# Mutations in an antibody Fv designed against a YgiT-type zinc finger protein

Target, YgiT-type zinc finger protein: MKIEIEWLHDSYDNCETCGTSYAEGARVYVDGALAVDMSPVAHCLGGAHYSDSDVYSAILKHLGHEVLIRPEPASTQS

Starting Fv, numbered sequentially along each chain: VH: EVKLEESGGGLVQPGGSMKLSCAASGFNIEPNKFDWVRQSPEKGLEWVAEIRNKVLEYATNYAESVKGRFTISRDDSRSVVYLQMNNLKPEDTGIYYCTGNNFAYWGQGTTLTVSS VL: DIVLTQSPASLAVSLGQRATISCRASESLNDSRGRRLNWFQQKAGQPPKFLIYAASKVFSGVPARFSGSGSGTDFSLIIHPVEEDDTAVYFCQQNRYLPYTFGGGTKLEIK

A model of the two together, with the target as the first chain:
């Protein structure tokens, strides 16, 4: 099984309030077929924005896994 | 004009409940992620909760200090984000900000005071 | 949790000079797509204002005298030339790992 991640960005330059807006996302292909479509959308002061963990979690879910993210416990040693 | 406007803060006794609202205007909120961030002199800026867009099934995440007591929600048709806060503690006191689009814009904040 | 340590806690800079504010992270803030460190400005009685994202990308409407640099665990906000309007507290913030965390702030004064 071959997994390919196409990292994407989008920008929007025509916002009179903010000038330029940016967004990030990805498309993921599994064995050449589109499996995850988290295409970014940038527009005035916002849009659709996806982190790398959003993308990795979506891949695992596509493969049939349940994904839970557990934060590190608070620690006095760190 | 893009605007986030929080409301619903006030004085409440420990153990009480409060619901904050964040009214969004001037943009389409549907693709956006929203967060609540609070600020106090003792702890500074502290992330509280996030709610993701429909593509991520409106998934939520919480700071450990509020998990089980606070619930973030959104109504995209009314362009509003909410924070339901139950079993409030004095350490929850602070200014609560609604912030959108991965922290790019912020409301003016609403003050919550939890005191006997 | 990722700890962000800002230094100095406060600084006073002459009008027109350079201010450099540091933020050190307890873990790398690099991911597969960039550097997950933001900078904010907060003036008295106001909410935080977004300045810089992805460590060095200046948000729209932010004056060109603001810039950011750094990678991994060490980041800087640079203000040059400093103007009177820059009197504020500056915060770094990481958005690589939950819970998202903020630095303790750096107070900038114009002397």
């Amino acid at each position: 099984m071959k997994i390919e991640i196409e990292w994407l960005h989008d920008s929007y330059d025509n916002c009179e309030t903010c000038g330029t807006s940016y967004a990030e996302g990805a498309r993921v292909y599994v064995d050449g077929a589109l499996a995850v479509d988290m295409s970014p959308v940038a527009h005035c002061l916002g849009g659709a924005h996806y982190s790398d963990s959003d993308v990795y979690s979506a891949i695992l879910k596509h493969l049939g896994h349940e994904v839970l993210i557990r934060p590190e416990p608070a620690s006095t040693q760190s | 004009e893009v605007k986030l406007e929080e409301s619903g803060g006030g004085l409440v006794q420990p153990g009480g409940s409060m619901k904050l609202s964040c009214a969004a205007s001037g943009f389409n909120i549907e693709p956006n992620k929203f967060d609540w961030v609070r600020q106090s002199p003792e702890k500074g800026l502290e992330w509280v909760a996030e709610i993701r867009n429909k593509v991520l099934e409106y998934a939520t995440n919480y700071a450990e200090s509020v998990k089980g007591r606070f619930t973030i929600s959104r109504d995209d048709s009314r362009s509003v984000v909410y924070l339901q806060m139950n079993n409030l503690k004095p350490e929850d006191t602070g200014i609560y900000y609604c912030t959108g689009n991965n922290f790019a814009y912020w409301g003016q904040g609403t003050t919550l005071t939890v005191s006997s | 949790d990722i700890v962000l340590t800002q230094s100095p806690a406060s600084l006073a800079v002459s009008l027109g000079q350079r201010a450099t504010i540091s933020c050190r992270a307890s873990e790398s803030l690099n991911d597969s797509r960039g550097r997950r460190l933001n900078w904010f400005q907060q003036k008295a009685g106001q909410p935080p204002k977004f300045l810089i994202y992805a460590a060095s990308k200046v948000f729209s409407g932010v004056p060109a005298r603001f810039s950011g640099s750094g990678s991994g665990t060490d980041f800087s906000l640079i203000i040059h030339p400093v103007e009177e309007d820059d009197t504020a507290v500056y915060f770094c913030q990481q958005n690589r790992y939950l819970p998202y965390t903020f630095g303790g702030g750096t107070k900038l004064e114009i002397k």

All structures were computed, so every binding effect described here is a prediction rather than a measurement.

## Heavy-chain Arg52 to Thr and Asn101 to Thr

The predicted effect of these two threonines, in CDR-H2 and CDR-H3, was weaker binding than the starting design's. Neither Fv could be placed reliably on the target, so contacts offered no explanation.

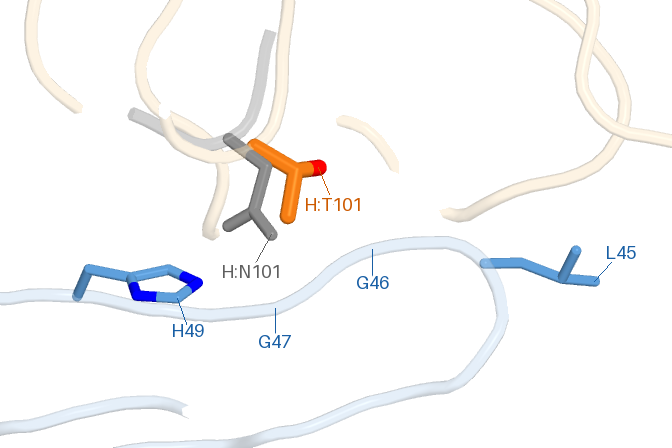
Heavy-chain Asn101 to Thr near target Leu45, Gly46 and His49, with the old side chain gray, the new orange and target residues blue. Each close-up shows one of several predicted models, with close polar atoms joined by dashes; the text goes by what most predictions agree on, which may be fewer bonds.

## Heavy-chain Asn53 to Ser and Leu56 to Met

Were the binder to take on both CDR-H2 mutations, the predicted result would be a loss of binding. Its placement remained uncertain, and the starting design stayed the incumbent.

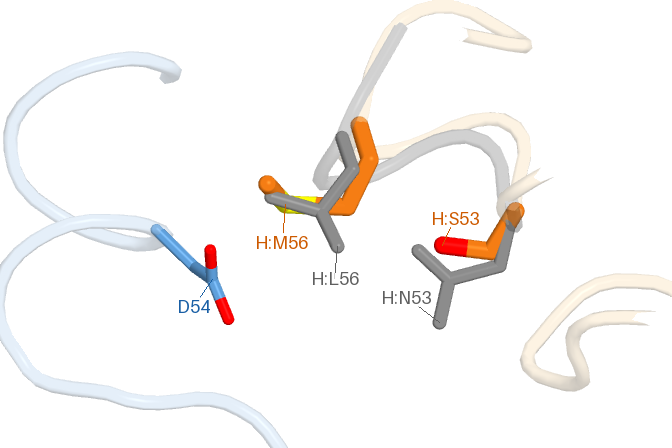
Heavy-chain Asn53 to Ser and Leu56 to Met near target Asp54, with the old binder superimposed on the new pose.

## Heavy-chain Asn32 to Asp and Phe34 to Ile; light-chain Phe59 to His

This candidate was expected to bind more tightly and became the incumbent. A defined interface emerged: heavy-chain Asp32 (CDR-H1) lay against target Gly46 and Gly47, hydrogen-bonding to the Gly47 backbone, while light-chain His59 (CDR-L2) bonded to the target Cys18 backbone. Heavy-chain Ile34 made no persistent contact. Glycines leave backbone accessible to short polar groups, which may have helped, though no mutation was isolated.

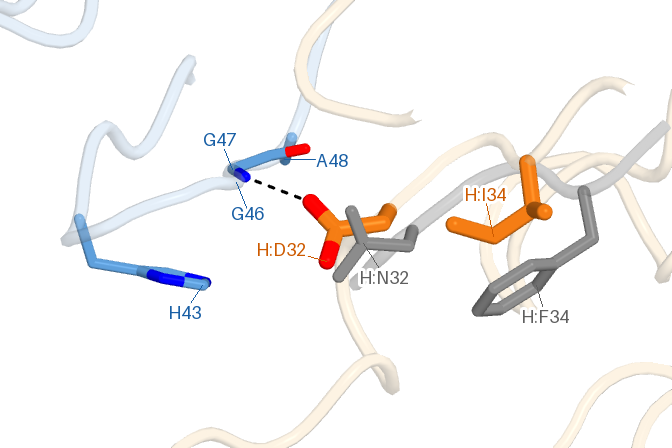
Heavy-chain Asn32 to Asp and Phe34 to Ile near target His43, Gly46 and Gly47.

## Heavy-chain Leu56 to Val; light-chain Arg36 to Asn

The computed effect of this pair was weaker binding, and it was dropped. In CDR-H2, the shorter valine still met target Tyr50 and Asp54 but no longer reached Met38. In CDR-L1, neutral asparagine gave up arginine's salt bridge with target Glu24. Either loss could have contributed.

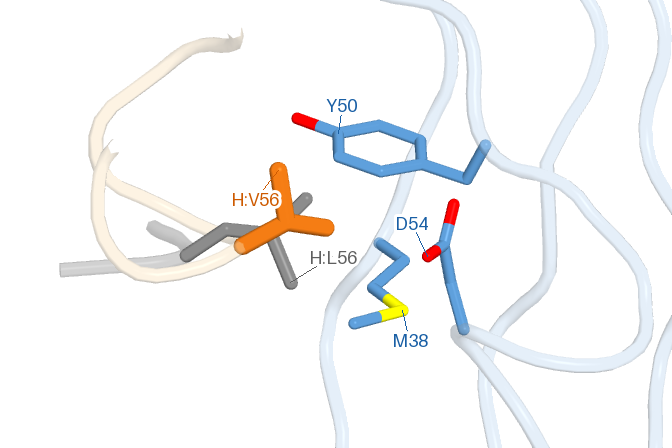
Heavy-chain Leu56 to Val near target Met38, Tyr50 and Asp54.

## Heavy-chain Val55 to Phe; light-chain Asn30 to Arg

With these mutations, the predicted result was improved binding, and both were kept. Heavy-chain Phe55 rested against target Met38 and Tyr50, as valine had, and its ring plausibly covered them better. Light-chain position 30 made no lasting contact in either form, although nearby Ser32 gained a backbone hydrogen bond to target Asp52.

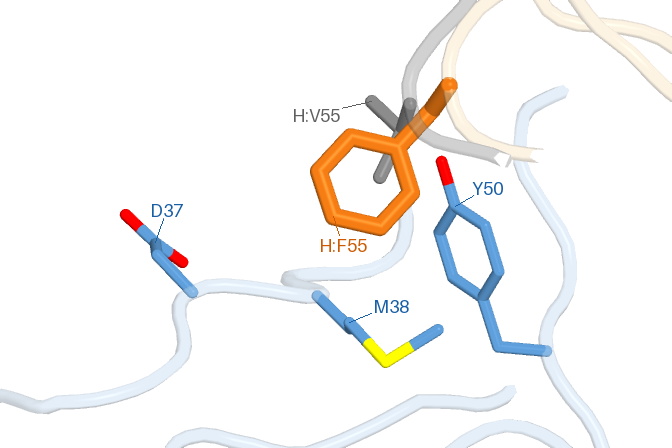
Heavy-chain Val55 to Phe near target Asp37, Met38 and Tyr50.

## Heavy-chain Arg52 to Lys; light-chain Tyr53 to Leu

This candidate was expected to bind more tightly than the incumbent and replaced it. Heavy-chain Lys52 preserved the salt bridge with target Asp54, and light-chain Leu53, in the framework, preserved contact with target Tyr22. Heavy-chain Leu56 gained contact with target Asp54, but the largely unchanged partners left the advantage unexplained.

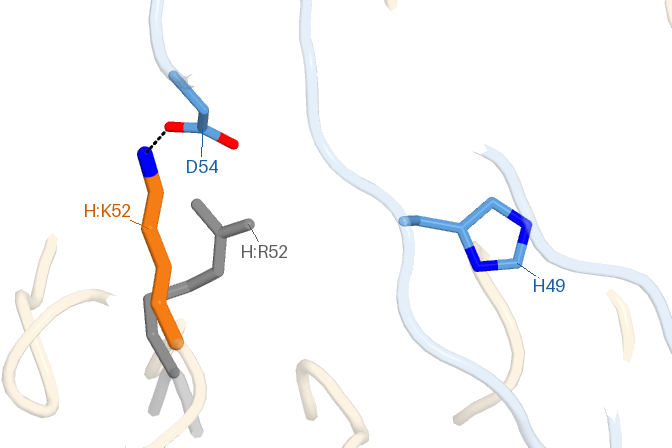
Heavy-chain Arg52 to Lys near target His49 and Asp54.

## Heavy-chain Phe55 to Leu; light-chain Asp31 to Glu and Ser32 to Ala

The predicted effect of these mutations was much weaker binding, and none was kept. Heavy-chain Leu55 still met target Met38 and Tyr50, without an aromatic ring. Light-chain Glu31 brought its negative charge into contact with target Asp52. Light-chain Ala32 retained the Trp7 contact and backbone bond to Asp52 on the target, but lacked the hydroxyl for serine's additional bond.

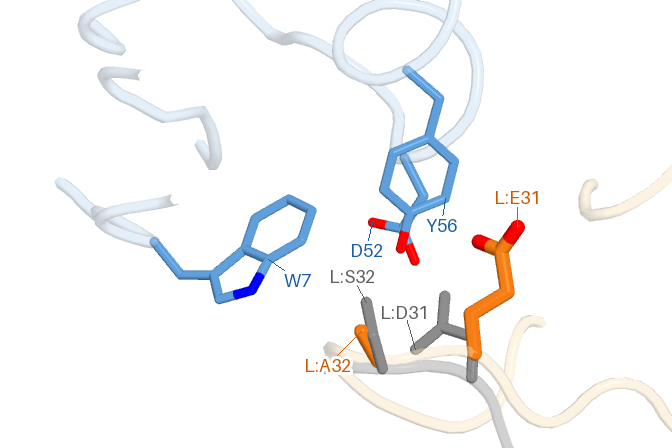
Light-chain Asp31 to Glu and Ser32 to Ala near target Trp7, Asp52 and Tyr56.

## Heavy-chain Phe27 to Trp, Glu57 to Tyr and Asn101 to Met

Were the binder to adopt all three, the predicted result would be a large loss of binding. The candidate had no reliable placement and was discarded. Previously, Phe27 had lain against target His43 and Leu45, while Glu57 only grazed target Lys61. Asn101 had nestled among target Ser21, Leu45 and Gly46 and bonded to the Tyr22 backbone. Added bulk or the missing amide may have disrupted this fit.

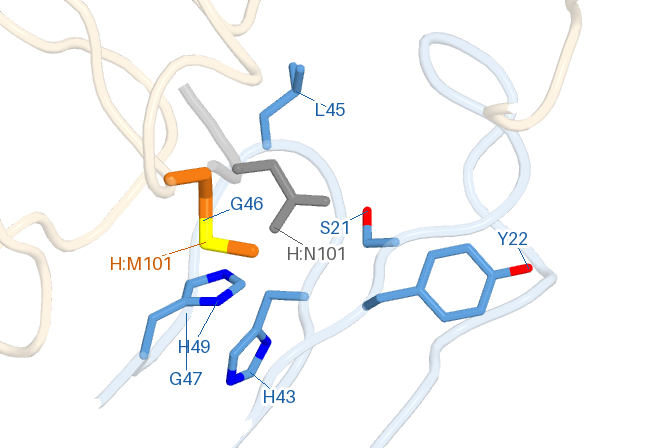
Heavy-chain Asn101 to Met near target Ser21, Tyr22, Leu45 and Gly46.

## Heavy-chain Asn28 to Trp and Asp32 to Leu

This CDR-H1 candidate was expected to bind far less tightly, and the incumbent stood. Trp28 lost asparagine's marginal contact with target His43. Leu32 touched target Leu45, Gly46 and Gly47 but could not reproduce aspartate's hydrogen bonds to His43 and the Gly47 backbone. Nonpolar contact apparently did not compensate.

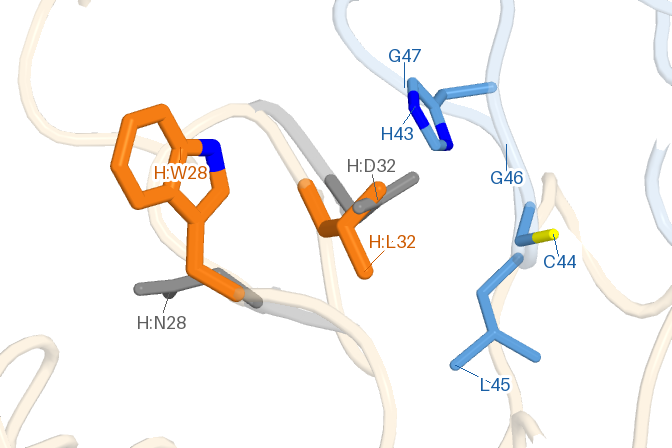
Heavy-chain Asn28 to Trp and Asp32 to Leu near target His43, Leu45 and Gly47.

## Heavy-chain Phe27 to Tyr; light-chain Arg36 to Glu

The expected effect was much weaker binding, so both mutations were rejected. Heavy-chain Tyr27 kept contact with target Leu45 but lost His43. Light-chain Glu36 replaced the salt bridge to target Glu24 with a presumably repulsive pairing, even though light-chain Arg33 took up a bridge to that glutamate.

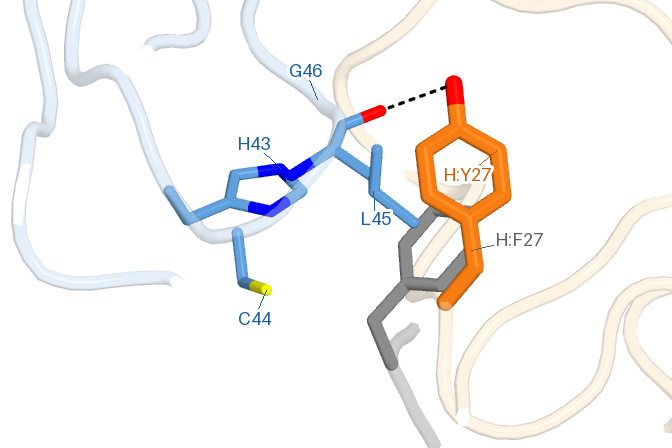
Heavy-chain Phe27 to Tyr near target His43 and Leu45.

## Heavy-chain Asp32 to Gln and Phe55 to Ile; light-chain Arg30 to Lys

With this set, the predicted result was a large loss of binding, and it was discarded. The model could no longer position the Fv with confidence. Light-chain Arg30 had held no stable contact, so the likelier causes were in the heavy chain: a longer, neutral residue at the target's His43–Gly47 loop, or removal of the ring beside target Met38 and Tyr50.

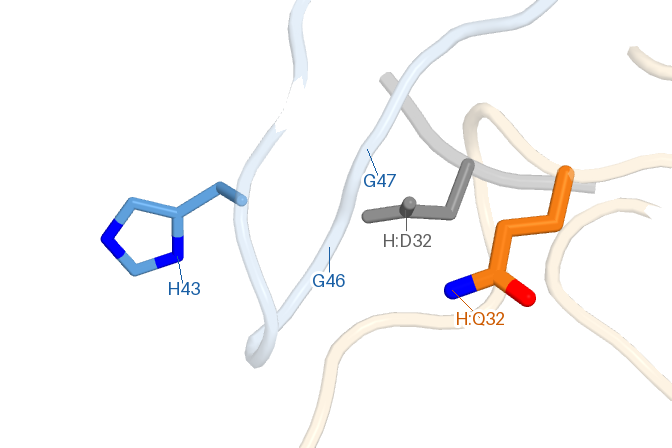
Heavy-chain Asp32 to Gln near target His43, Gly46 and Gly47.

## Light-chain Asp31 to Ser and Ser60 to Ala

This candidate was expected to bind less tightly and was not retained. Ser31 removed the like-charge pairing with target Asp52 but scarcely reached that residue. In CDR-L2, Ala60 merely touched target Gly19, whereas serine had bonded to both the backbone and side chain of target Thr20. Losing those bonds may have outweighed any electrostatic relief.

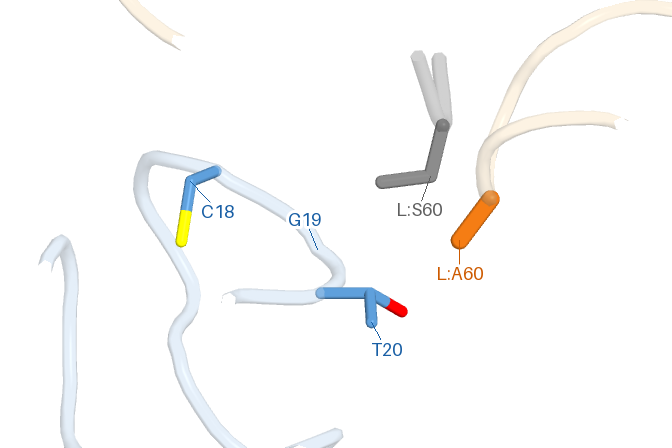
Light-chain Ser60 to Ala near target Gly19 and Thr20.

## Heavy-chain Leu56 to Val and Asn102 to Asp; light-chain Asp31 to His

The computed effect was weaker binding, and the incumbent remained. Heavy-chain Val56 kept target Tyr50 and Asp54 as partners, and Asp102 kept target His49. Light-chain His31 traded the like-charge pairing for a hydrogen bond to target Asp52, but neighboring Ser32 lost its own bond there and its contact with target Trp7, possibly offsetting the gain.

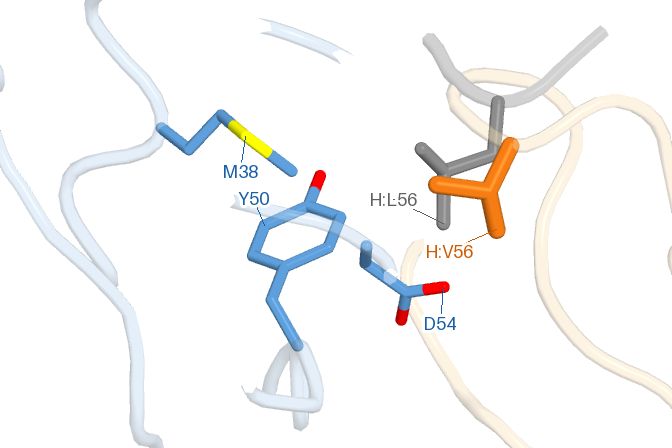
Heavy-chain Leu56 to Val near target Met38, Tyr50 and Asp54.

## Heavy-chain Lys52 to Arg and Asn101 to Asp

Were the binder to carry this pair, the predicted result would be a large loss of binding, so neither was kept. Arg52 maintained the salt bridge with target Asp54. Asp101 bonded to target Ser21 and His49 instead of the Tyr22 backbone. A carboxylate lacks asparagine's hydrogen-bond donor and is costly to bury, which may explain part of the decline.

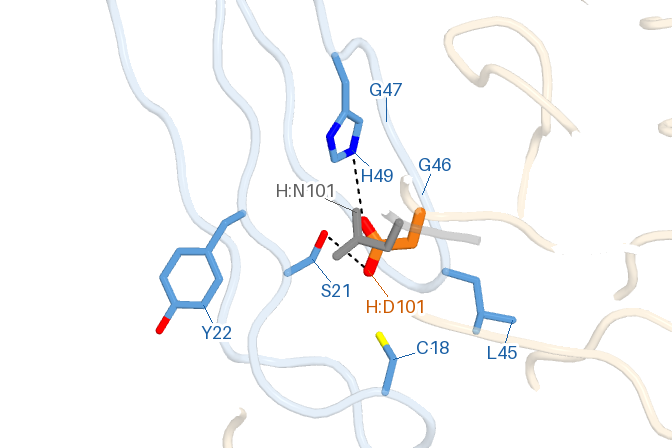
Heavy-chain Asn101 to Asp near target Ser21, Tyr22 and His49.

## Light-chain Leu53 to Tyr and Leu98 to Thr

This candidate was expected to bind more tightly and became the incumbent. The restored Tyr53 met target Tyr22, as leucine had, while position 98 in CDR-L3 formed no persistent contact either way. Aromatic packing may have helped, but the contacts did not settle this, and the opposite mutation at position 53 had also accompanied a predicted gain.

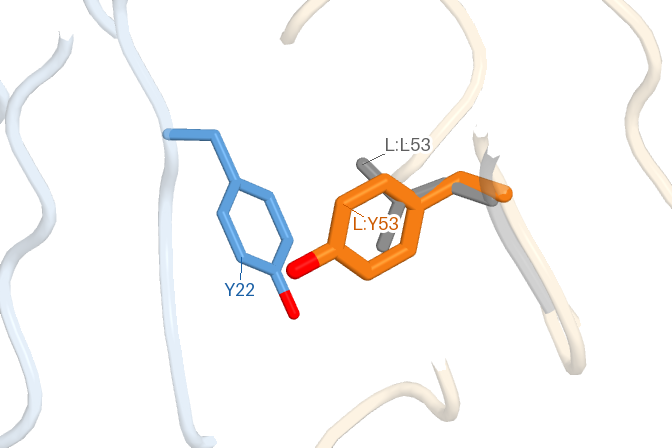
Light-chain Leu53 to Tyr beside target Tyr22.

## Heavy-chain Glu30 to Ser and Ala104 to Arg; light-chain Arg35 to Asp

The predicted effect was weaker binding, and the set was dropped. Heavy-chain position 30 and light-chain position 35 lacked stable contacts before and after. Heavy-chain Arg104 (CDR-H3) kept contact with target Tyr22 and added a hydrogen bond to His49. However, heavy-chain Tyr105 shifted off target Thr17, and light-chain His59 lost its bond to the target Cys18 backbone.

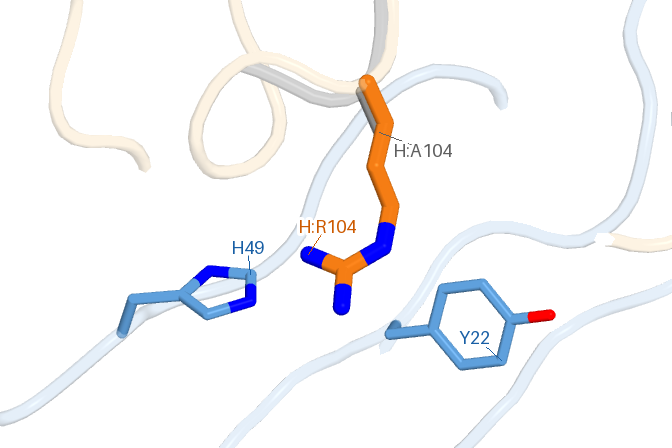
Heavy-chain Ala104 to Arg near target Tyr22 and His49.

## Heavy-chain Asn28 to Thr; light-chain Asn95 to Asp

With these mutations, the predicted result was a loss of binding, leaving the incumbent in place. Light-chain position 95 had no steady partner in either form. Heavy-chain Thr28 lost a glancing contact with target His43, and heavy-chain Phe27 and Asp32 also lost their hold on that histidine, suggesting an indirect disturbance of CDR-H1.

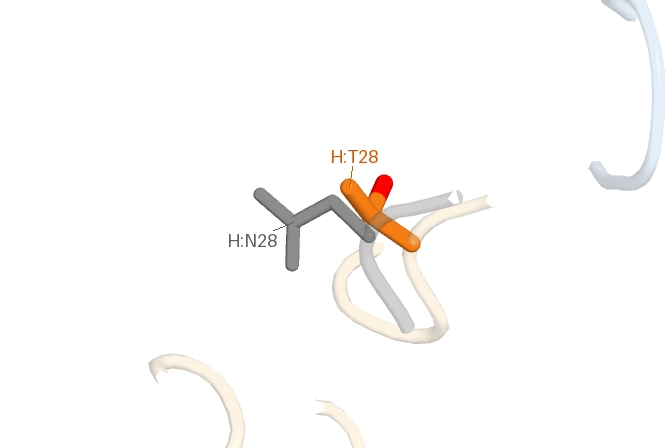
Heavy-chain Asn28 to Thr, with the old binder superimposed on the new pose and no target residue close enough to draw.

## Heavy-chain Asn28 to Thr and Ala104 to Arg

This candidate was expected to bind less tightly and was rejected. Thr28 grazed target His43 and Arg104 met target Tyr22, like their predecessors. As in the earlier Arg104 candidate, heavy-chain Tyr105 left target Thr17 and light-chain His59 lost its bond to target Cys18, suggesting that the long side chain unsettled this region.

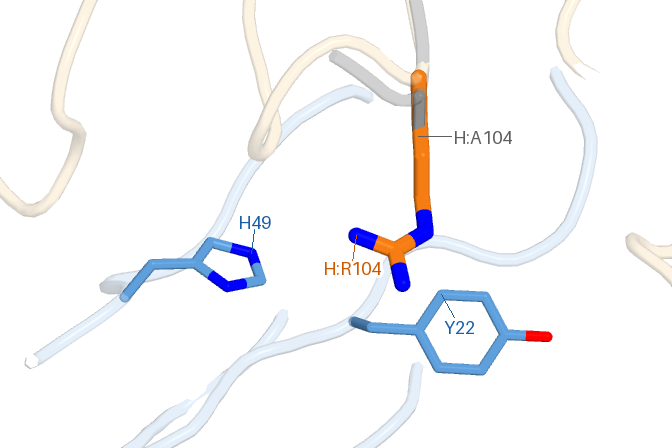
Heavy-chain Ala104 to Arg near target Tyr22 and His49.

## Final design and the target's preferences

The best design was the candidate that introduced light-chain Leu53 to Tyr and Leu98 to Thr. It had a confidently modeled interface and was predicted to bind far better than the start. Its net changes were heavy-chain Asp32, Ile34, Lys52 and Phe55, and light-chain Arg30, His59 and Thr98.

Final sequence: VH: EVKLEESGGGLVQPGGSMKLSCAASGFNIEPDKIDWVRQSPEKGLEWVAEIKNKFLEYATNYAESVKGRFTISRDDSRSVVYLQMNNLKPEDTGIYYCTGNNFAYWGQGTTLTVSS VL: DIVLTQSPASLAVSLGQRATISCRASESLRDSRGRRLNWFQQKAGQPPKFLIYAASKVHSGVPARFSGSGSGTDFSLIIHPVEEDDTAVYFCQQNRYTPYTFGGGTKLEIK

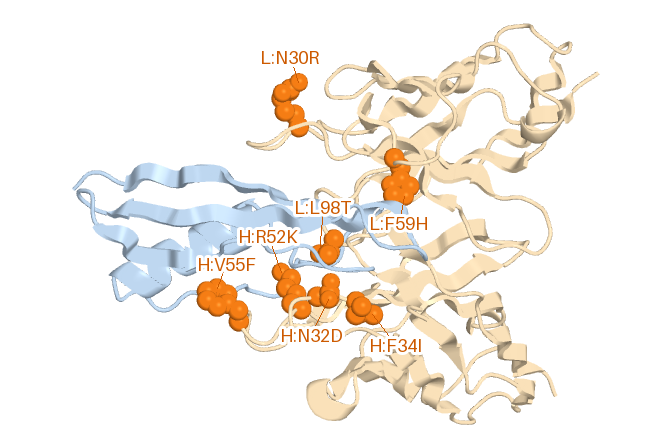
The final complex, with the target pale blue, the binder pale orange and side chains differing from the start as orange spheres.

Because mutations were always combined, individual preferences remained inferences. In the heavy chain, the predictions favored Phe27 and a short, hydrogen-bonding Asp32 at the target's His43–Gly47 loop, with a neutral amide at 101 and a small residue at 104 beside target Tyr22. They also favored aromatic Phe55 over target Met38 and Tyr50, Leu56 beside it, and a positive charge at 52 facing target Asp54.

In the light chain, they favored Arg36 opposite target Glu24, Arg33 and the Ser32 hydroxyl at target Asp52, and polar His59 and Ser60 along target Cys18–Thr20. Tyrosine or leucine at 53 could meet target Tyr22.

The predictions argued against enlarging heavy-chain positions 27, 32 or 104, replacing heavy-chain Asn101, removing those serine hydroxyls, or placing an acid opposite target Glu24. A new hydrogen bond was not enough when established contacts nearby were lost.